# Designing a nanobody against ribosomal protein uL29

The target was large ribosomal subunit protein uL29 from Puniceicoccales.

Target sequence: MNAKEVAELSLAEIEKKIRDTRHELLELRLRKKTGQLEKSHLLKELRRDVARLETFATSKKKEAVASA

Starting nanobody, numbered sequentially along the chain: DVQLVESGGGLVQPGGSLRLSCAASGRSFSLRNMGWFRQAPGKAREFVVAISSSGNTNDAVSLEGRFTISRDNAKNTVYLQINSLRPEDTAVYYCASSTLGLDGDLSDLEYVLYWGQGTLVTVSS

Predicted structure:
Amino acid sequence: MNAKEVAELSLAEIEKKIRDTRHELLELRLRKKTGQLEKSHLLKELRRDVARLETFATSKKKEAVASA
Amino acid sequence: DVQLVESGGGLVQPGGSLRLSCAASGRSFSLRNMGWFRQAPGKAREFVVAISSSGNTNDAVSLEGRFTISRDNAKNTVYLQINSLRPEDTAVYYCASSTLGLDGDLSDLEYVLYWGQGTLVTVSS
């Protein structure tokens, strides 16, 4: 999924993706701690992508408030 | 954790066709990029084809379009249609999945997070 596709999601869908992605981030952190994650760049990229998703969610929340 | 289970491998004749399936368990199948790799005996694992969460596909140019990927998000399943089979297509075929991150490219092994156990395809005269 790319950033343009995220922009088309509802707030509820973005929040679900954030929860699922944070769960995966925890799993990768555990694999790194046990030496089972040789692709450490995936952890950094996933952390950055969670932050990007949070920004999308914040923007969606502001839009919802403004239109109420 | 995501688990990937391939099926549909077997013995086929040159020029034949075969359809492989990959059943995925775990979170968020519809949000993942999915793909197929293969590994012939004594060779490195190589990219075959991928499909994005949005349905865009990307295949290895050297395979001449003989390999087609599709996905069914309702069934958490990815398919590989292999046409015009050749003896050099003999390999173990692996299902692959990305992280839930953004903009990952499965044509690069470095972006694969989950692998299946593989299904053997044998093409013999």
């Amino acid at each position: 999924m790319n950033a343009k596709e995220v922009a088309e999601l509802s707030l509820a869908e973005i929040e679900k993706k954030i929860r699922d992605t944070r769960h995966e981030l925890l799993e990768l952190r555990l694999r790194k701690k046990t030496g089972q994650l040789e692709k450490s760049h995936l952890l950094k990229e996933l952390r950055r992508d969670v932050a990007r998703l949070e920004t999308f969610a914040t923007s969606k929340k502001k839009e919802a408030v403004a239109s109420a | 954790d995501v688990q990937l289970v391939e099926s549909g491998g077997g013995l086929v004749q040159p020029g034949g066709s075969l359809r492989l399936s990959c059943a995925a368990s775990g979170r968020s199948f519809s949000l993942r990029n999915m793909g197929w790799f293969r590994q012939a005996p004594g060779k490195a694992r190589e990219f075959v084809v991928a499909i994005s969460s949005s349905g865009n596909t990307n295949d290895a140019v050297s395979l001449e379009g003989r390999f087609t990927i599709s996905r069914d998000n309702a069934k958490n399943t990815v398919y590989l249609q292999i046409n015009s089979l050749r003896p050099e297509d003999t390999a173990v075929y692996y299902c692959a999945s990305s992280t839930l991150g953004l903009d990952g490219d499965l044509s690069d092994l470095e972006y694969v997070l989950y692998w299946g156990q593989g299904t053997l395809v044998t093409v013999s005269s």

All structures and outcomes here are computed predictions, and none came from an assay.

## CDR contacts with the target's helices and N-terminus

The first step put phenylalanine in place of Leu102, in the binder's CDR3, and ranked lower than the starting design. Leucine had packed against the target's Val6, Asp49 and Arg52, with a backbone hydrogen bond to Asp49. The variant had no reliable pose, so poor accommodation of the ring was only a possible explanation.

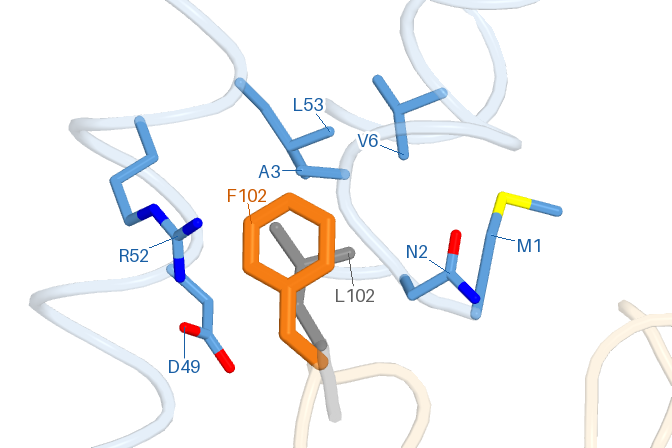
Phenylalanine in place of Leu102 near the target's Val6, Asp49, Arg52 and Leu53, with the old side chain gray, the new one orange and target residues blue. These views use one predicted model apiece and draw its polar contacts as dashes; a bond that most other predictions lack is treated as absent in the text.

Step 2 combined phenylalanine in place of Leu31 in CDR1 with arginine in place of Asn56 in CDR2. The result was a predicted gain, and it became the template for further edits. Leucine had only grazed the target's Met1 and Lys17, whereas the broader ring packed on both and on Lys16. Arg56 formed a salt bridge with the target's Glu5, where asparagine had made no lasting contact. Either edit could have supplied the gain.

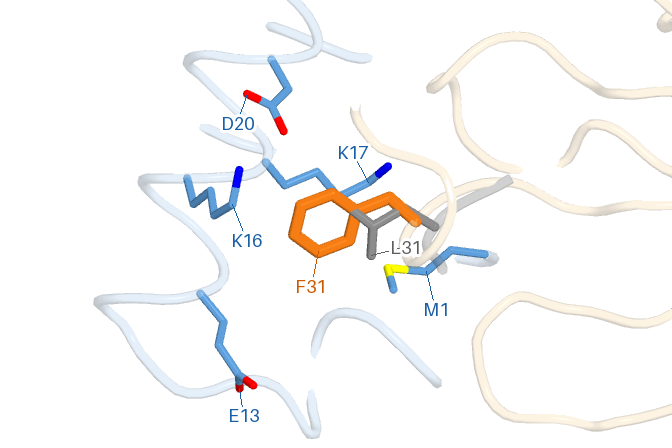
Phenylalanine in place of Leu31, beside the target's Met1, Lys16 and Lys17.

Step 3 made three CDR1 edits: glutamine in place of Arg27, lysine in place of Phe31 and lysine in place of Arg32. It ranked far lower and could not be placed with confidence. In the template, Arg27 lay against the target's His23 and Arg32 paired with Glu24. Lysine at 31 may have brought positive charge too near the target's Lys16 and Lys17, but no edit could be singled out.

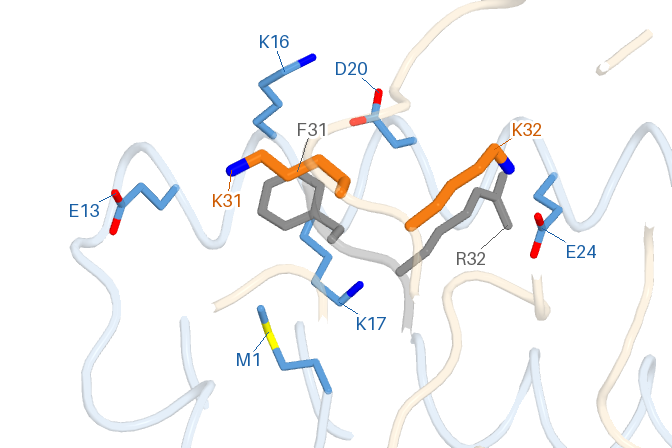
Lysines in place of Phe31 and Arg32, with the target's Met1, Lys16, Lys17 and Glu24.

Leucine in place of Asn33 in CDR1, together with glutamine in place of Leu102, brought a predicted loss in step 4. Leucine's side chain could not replace asparagine's hydrogen bond to the backbone of the target's Met1. Gln102 bonded backbone to backbone with Met1, giving up the packing on the target's Asp49, Arg52 and Leu53. The binder's Asp103 also lost its salt bridge to Arg52.

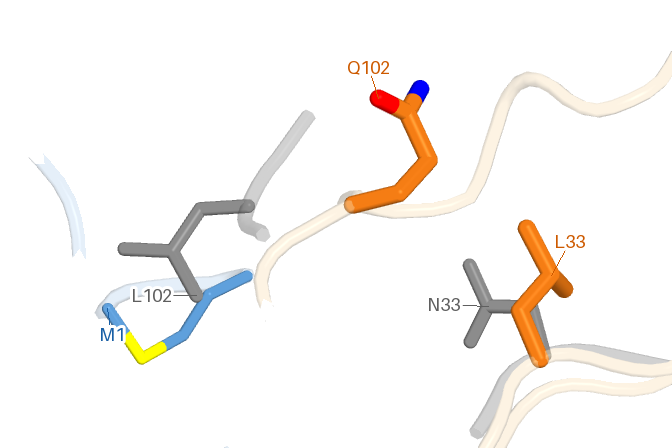
Glutamine in place of Leu102 and leucine in place of Asn33 near the target's Met1, with the old binder laid onto the new pose.

Step 5 tried asparagine in place of Asp103 in CDR3, and the predicted loss was large. Aspartate had formed salt bridges with the target's Arg48 and Arg52, despite lying near Asp49. No trustworthy pose emerged with the neutral amide. Since the two side chains are similar in shape, the negative charge was probably what mattered.

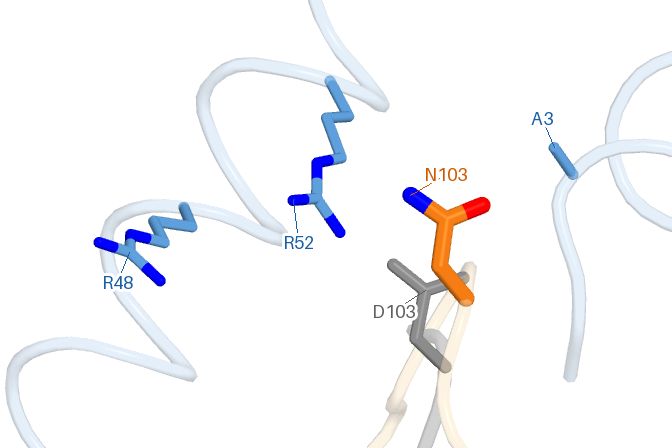
Asparagine in place of Asp103, with the target's Ala3, Arg48 and Arg52.

In step 6, tyrosine in place of Ser53 in CDR2 and aspartate in place of Leu113 in CDR3 ranked far below the template. Ser53 had nestled against the target's Met1, and Leu113 against Glu24 and Leu28. The variant's pose was uncertain. Tyrosine may have crowded the N-terminus, or aspartate may have been repelled by Glu24.

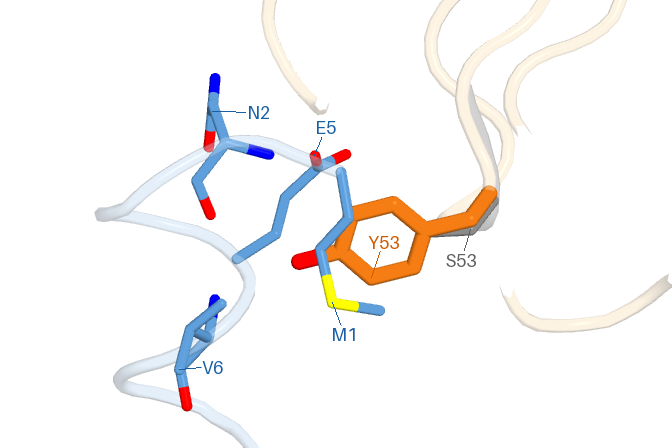
Tyrosine in place of Ser53 near the target's Met1, Asn2, Glu5 and Val6, with the variant laid onto the template's pose.

Step 7 edited CDR3 with phenylalanine in place of Leu102, lysine in place of Leu109 and alanine in place of Val112. This ranked lower. The ring kept leucine's contacts and also reached the target's Val6 and Phe56, while positions 109 and 112 retained their backbone bonds to the target's Lys39. However, the binder's Ser53 came away from Met1, Glu110 lost its backbone bond to His41, and Leu113 left Glu24. Extra local packing apparently did not offset these changes.

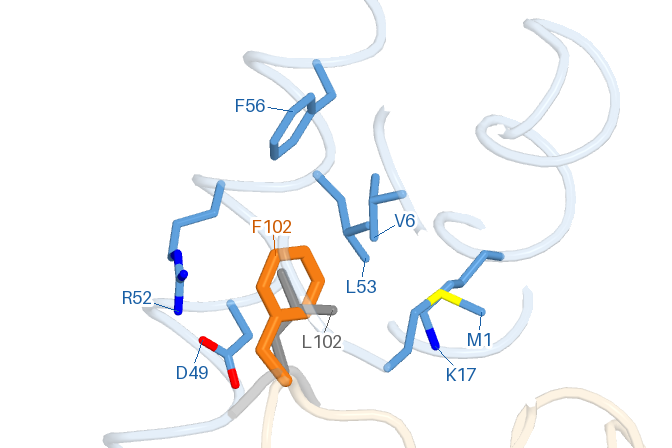
Phenylalanine in place of Leu102, among the target's Val6, Asp49, Arg52, Leu53 and Phe56.

## The Glu5 edge and the surface around Glu45

Glutamate in place of Ser54 in CDR2, step 8, left the ranking essentially unchanged. Serine had hydrogen-bonded to the target's Glu5 and packed on it. Glutamate packed on both Glu5 and Met1, but set like charges close together, and the binder's Ser52 lost its bond to Glu5. New contacts from CDR3 to the target's Asn2, Ala3 and Val6 may have balanced this. The edit was not kept.

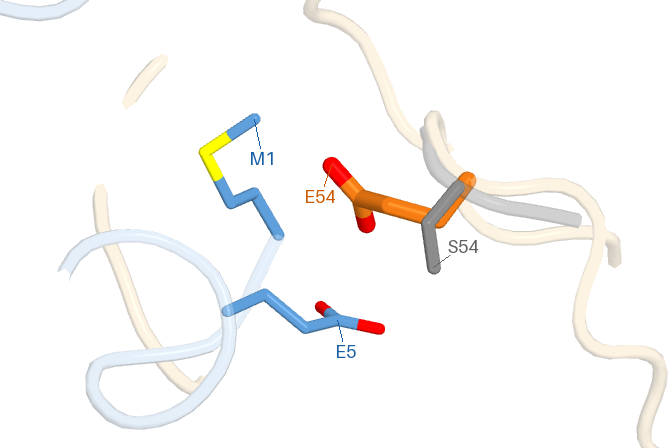
Glutamate in place of Ser54, next to the target's Met1 and Glu5.

A predicted loss followed tyrosine in place of Gly101 in CDR3, in step 9. Glycine had only brushed the target's Met1, Leu46 and Asp49. Tyrosine hydrogen-bonded to Glu45 and packed on Glu45 and Asp49. Meanwhile, the binder's Asp1 lost a salt bridge to the target's Arg31, and the binder's Glu110 switched its backbone bond from His41 to Lys39. The loop may have needed glycine's small size or flexibility.

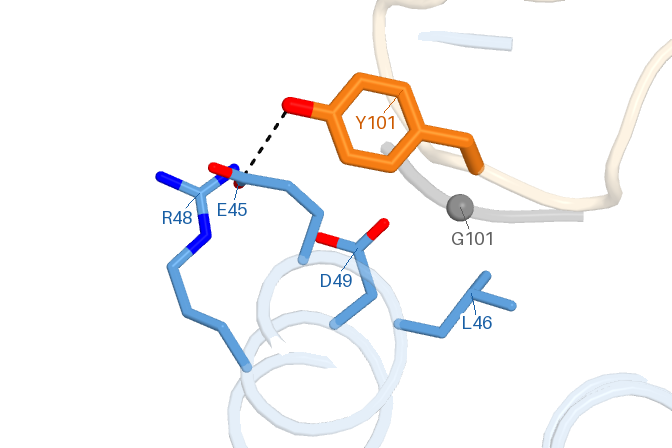
Tyrosine in place of Gly101, near the target's Glu45, Leu46, Arg48 and Asp49.

Step 10 joined threonine in place of Ser52 in CDR2 with two CDR3 edits, aspartate in place of Gly104 and serine in place of Leu109. It ranked higher and became the template. The edited residues' contacts did not explain why. Thr52 lost serine's hydrogen bond to the target's Glu5, Asp104 came near the acidic Glu45 and Asp49 where glycine had made no regular contact, and Ser109 simply kept the backbone bond to Lys39. Elsewhere, the binder's Leu102 gained packing on Val6 and Asp103 engaged Asn2 and Ala3, although similar contacts had brought no gain in step 8.

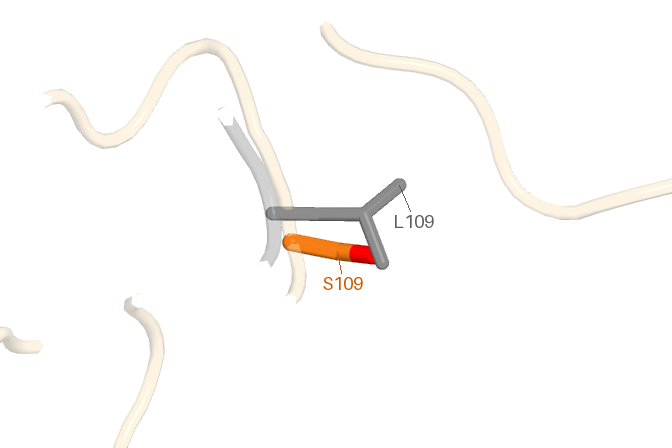
Serine in place of Leu109, with no target residue close enough to be drawn.

## Packing along CDR3 and CDR1

With histidine in place of Leu102, step 11 ranked far lower. Leucine's packing on the target's Val6, Asp49, Arg52 and Leu53 gave way to a backbone bond with Met1, much as with glutamine. The binder's Phe31, Asn33 and Ser53 all lost contacts with Met1. The site seemed to prefer a nonpolar side chain less bulky than a ring.

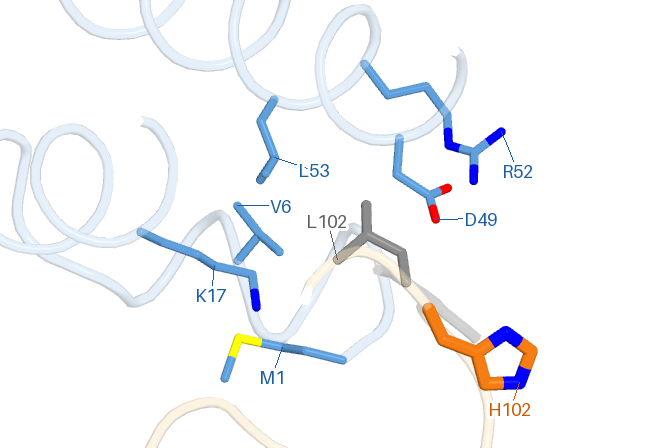
Histidine in place of Leu102, with the target's Met1, Val6, Asp49, Arg52 and Leu53.

Step 12 used leucine in place of Phe31 and serine in place of Leu113, for a predicted loss. Leu31 hardly reached the target's Met1 and no longer packed on Lys16 or Lys17. Ser113 gave up the target's Glu24 and Leu28 for a faint contact with Leu42. Both edits removed hydrophobic surface, so either could have contributed.

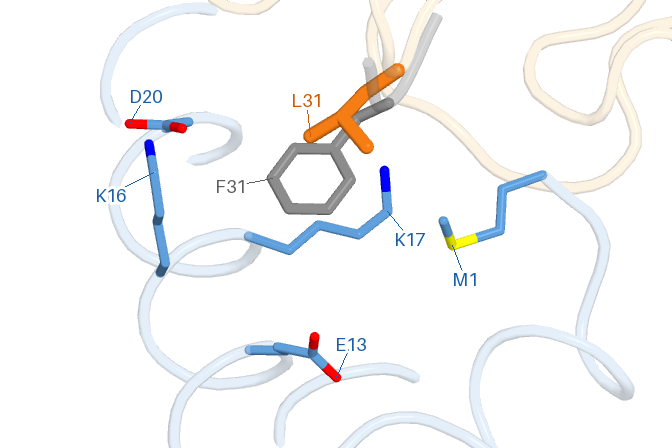
Leucine in place of Phe31, beside the target's Met1, Lys16 and Lys17.

Alanine in place of Ser54 and tryptophan in place of Leu100 in CDR3 produced a large predicted loss in step 13. Leu100 had packed on the target's Asp20, Thr21 and Glu24, with backbone bonds to Lys17 and Glu24. No dependable pose was found. Tryptophan was plausibly too large, though alanine also removed the hydroxyl that had bonded to the target's Glu5.

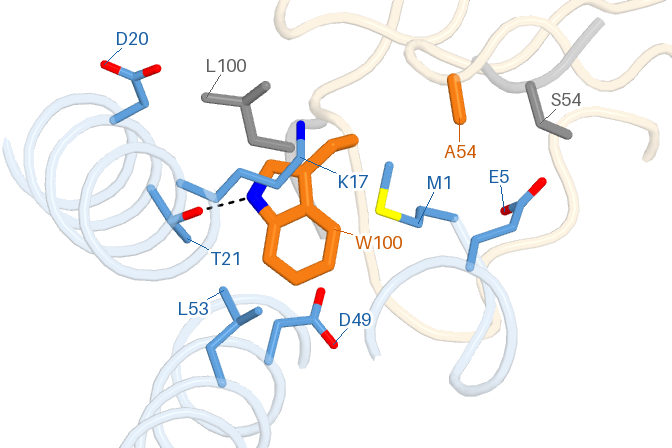
Tryptophan in place of Leu100 and alanine in place of Ser54, with the target's Glu5, Lys17, Asp20 and Thr21.

Step 14, with proline in place of Thr99 and isoleucine in place of Glu110, both in CDR3, ranked lower. Proline preserved the packing on the target's Leu42. Isoleucine lost glutamate's backbone and side-chain hydrogen bonds to His41 and only skimmed that region. The binder's Leu100 and Asp103 also lost backbone bonds, to Lys17 and Met1 respectively, suggesting that one or both edits had shifted the loop.

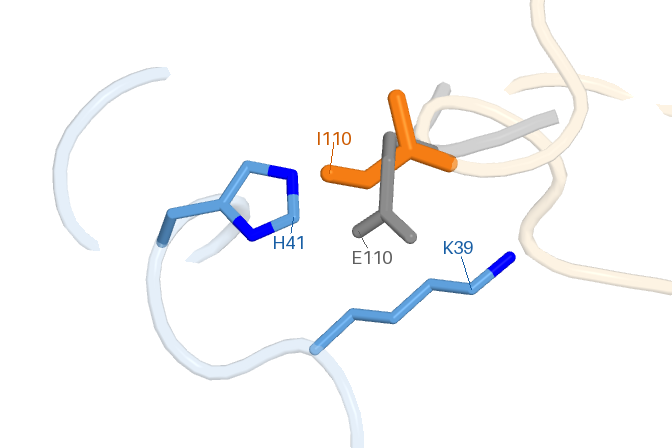
Isoleucine in place of Glu110, near the target's Lys39 and His41.

Step 15 combined aspartate in place of Arg27, isoleucine in place of Ser53 and phenylalanine in place of Leu100. The design fell far in the ranking, and its position on the target was unresolved. Arg27 had been salt-bridged to the target's Asp20, which aspartate would be expected to repel. The other edits added bulk where the binder already touched the target, at Met1 and around Thr21. Their separate effects remained unknown.

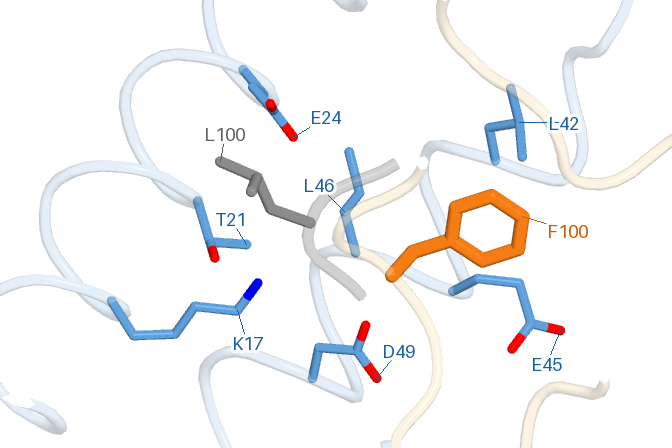
Phenylalanine in place of Leu100, with the target's Lys17, Thr21, Glu24, Leu42 and Leu46.

## Around the target's Glu8 and Glu24

Step 16 introduced arginine in place of Ser54, a predicted gain that made it the template. Like serine, arginine packed on the target's Glu5 and hydrogen-bonded to it, now through its backbone. It also reached Glu8 to form a salt bridge. The binder's Phe31, Asn33 and Ser53 each gained contact with Met1, though Leu102 left Val6. Because glutamate here had made no difference, the benefit probably came from reach combined with positive charge.

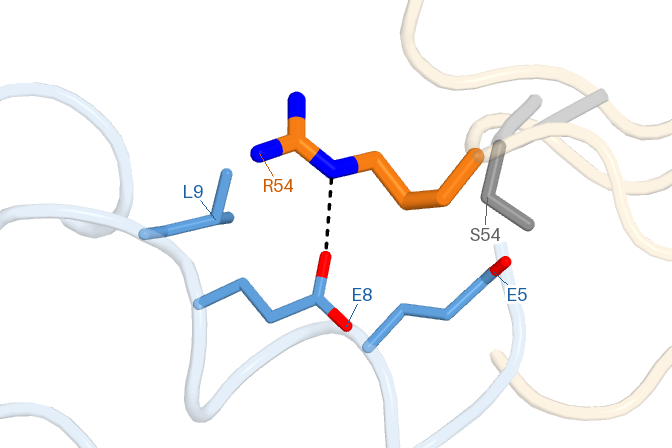
Arginine in place of Ser54, beside the target's Glu5, Glu8 and Leu9.

Leucine in place of Arg32 ranked far lower in step 17. The salt bridge to the target's Glu24 disappeared, and leucine found no stable partner. The binder's Tyr114 picked up a hydrogen bond to Glu24, but the newly gained Met1 contacts of Phe31, Asn33 and Ser53 were lost. Arg32 therefore appeared to help hold the neighbouring residues in position.

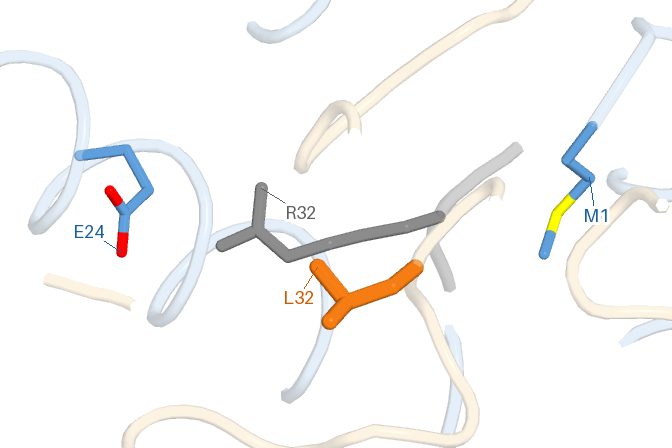
Leucine in place of Arg32, with the target's Met1 and Glu24.

## The assembled interface

The best design came from step 16. It ranked far above the start, had a confidently predicted interface, and carried Phe31, Thr52, Arg54, Arg56, Asp104 and Ser109.

Its sequence: DVQLVESGGGLVQPGGSLRLSCAASGRSFSFRNMGWFRQAPGKAREFVVAITSRGRTNDAVSLEGRFTISRDNAKNTVYLQINSLRPEDTAVYYCASSTLGLDDDLSDSEYVLYWGQGTLVTVSS

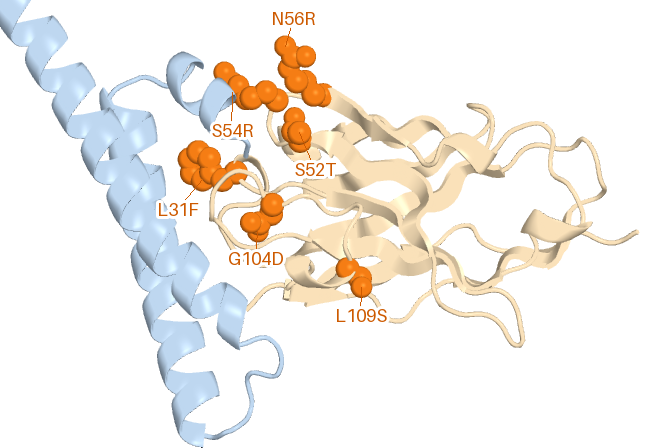
The whole final complex, with the target pale blue, the binder pale orange and side chains that differ from the start as orange spheres.

The predictions favored specific charge pairs: the binder's Arg32 with the target's Glu24, Asp103 with Arg52, and Arg54 with Glu8. Single edits supported each. The case for binder Arg56 was weaker, since it arrived with Phe31 and its salt bridge was absent from the final model.

They also favored leucine at binder position 102, against the target's Asp49, Arg52 and Leu53, and glycine at 101. Combined edits suggested, less firmly, keeping Phe31 against the target's Lys16 and Lys17, Leu100 against Thr21, and Leu113 against Leu28. The same held for the binder's Asn33 and Ser53, which hydrogen-bonded to the backbone of Met1, and Glu110 at His41. Position 109 bonded through its backbone and tolerated serine.

The modelled results argued against neutralizing binder positions 32 or 103, placing rings at 100 to 102, enlarging Ser53, or making 102 or 113 polar. Added contacts were not enough in themselves: tyrosine at 101 and phenylalanine at 102 touched more of the target, yet those designs lost contacts elsewhere and ranked lower.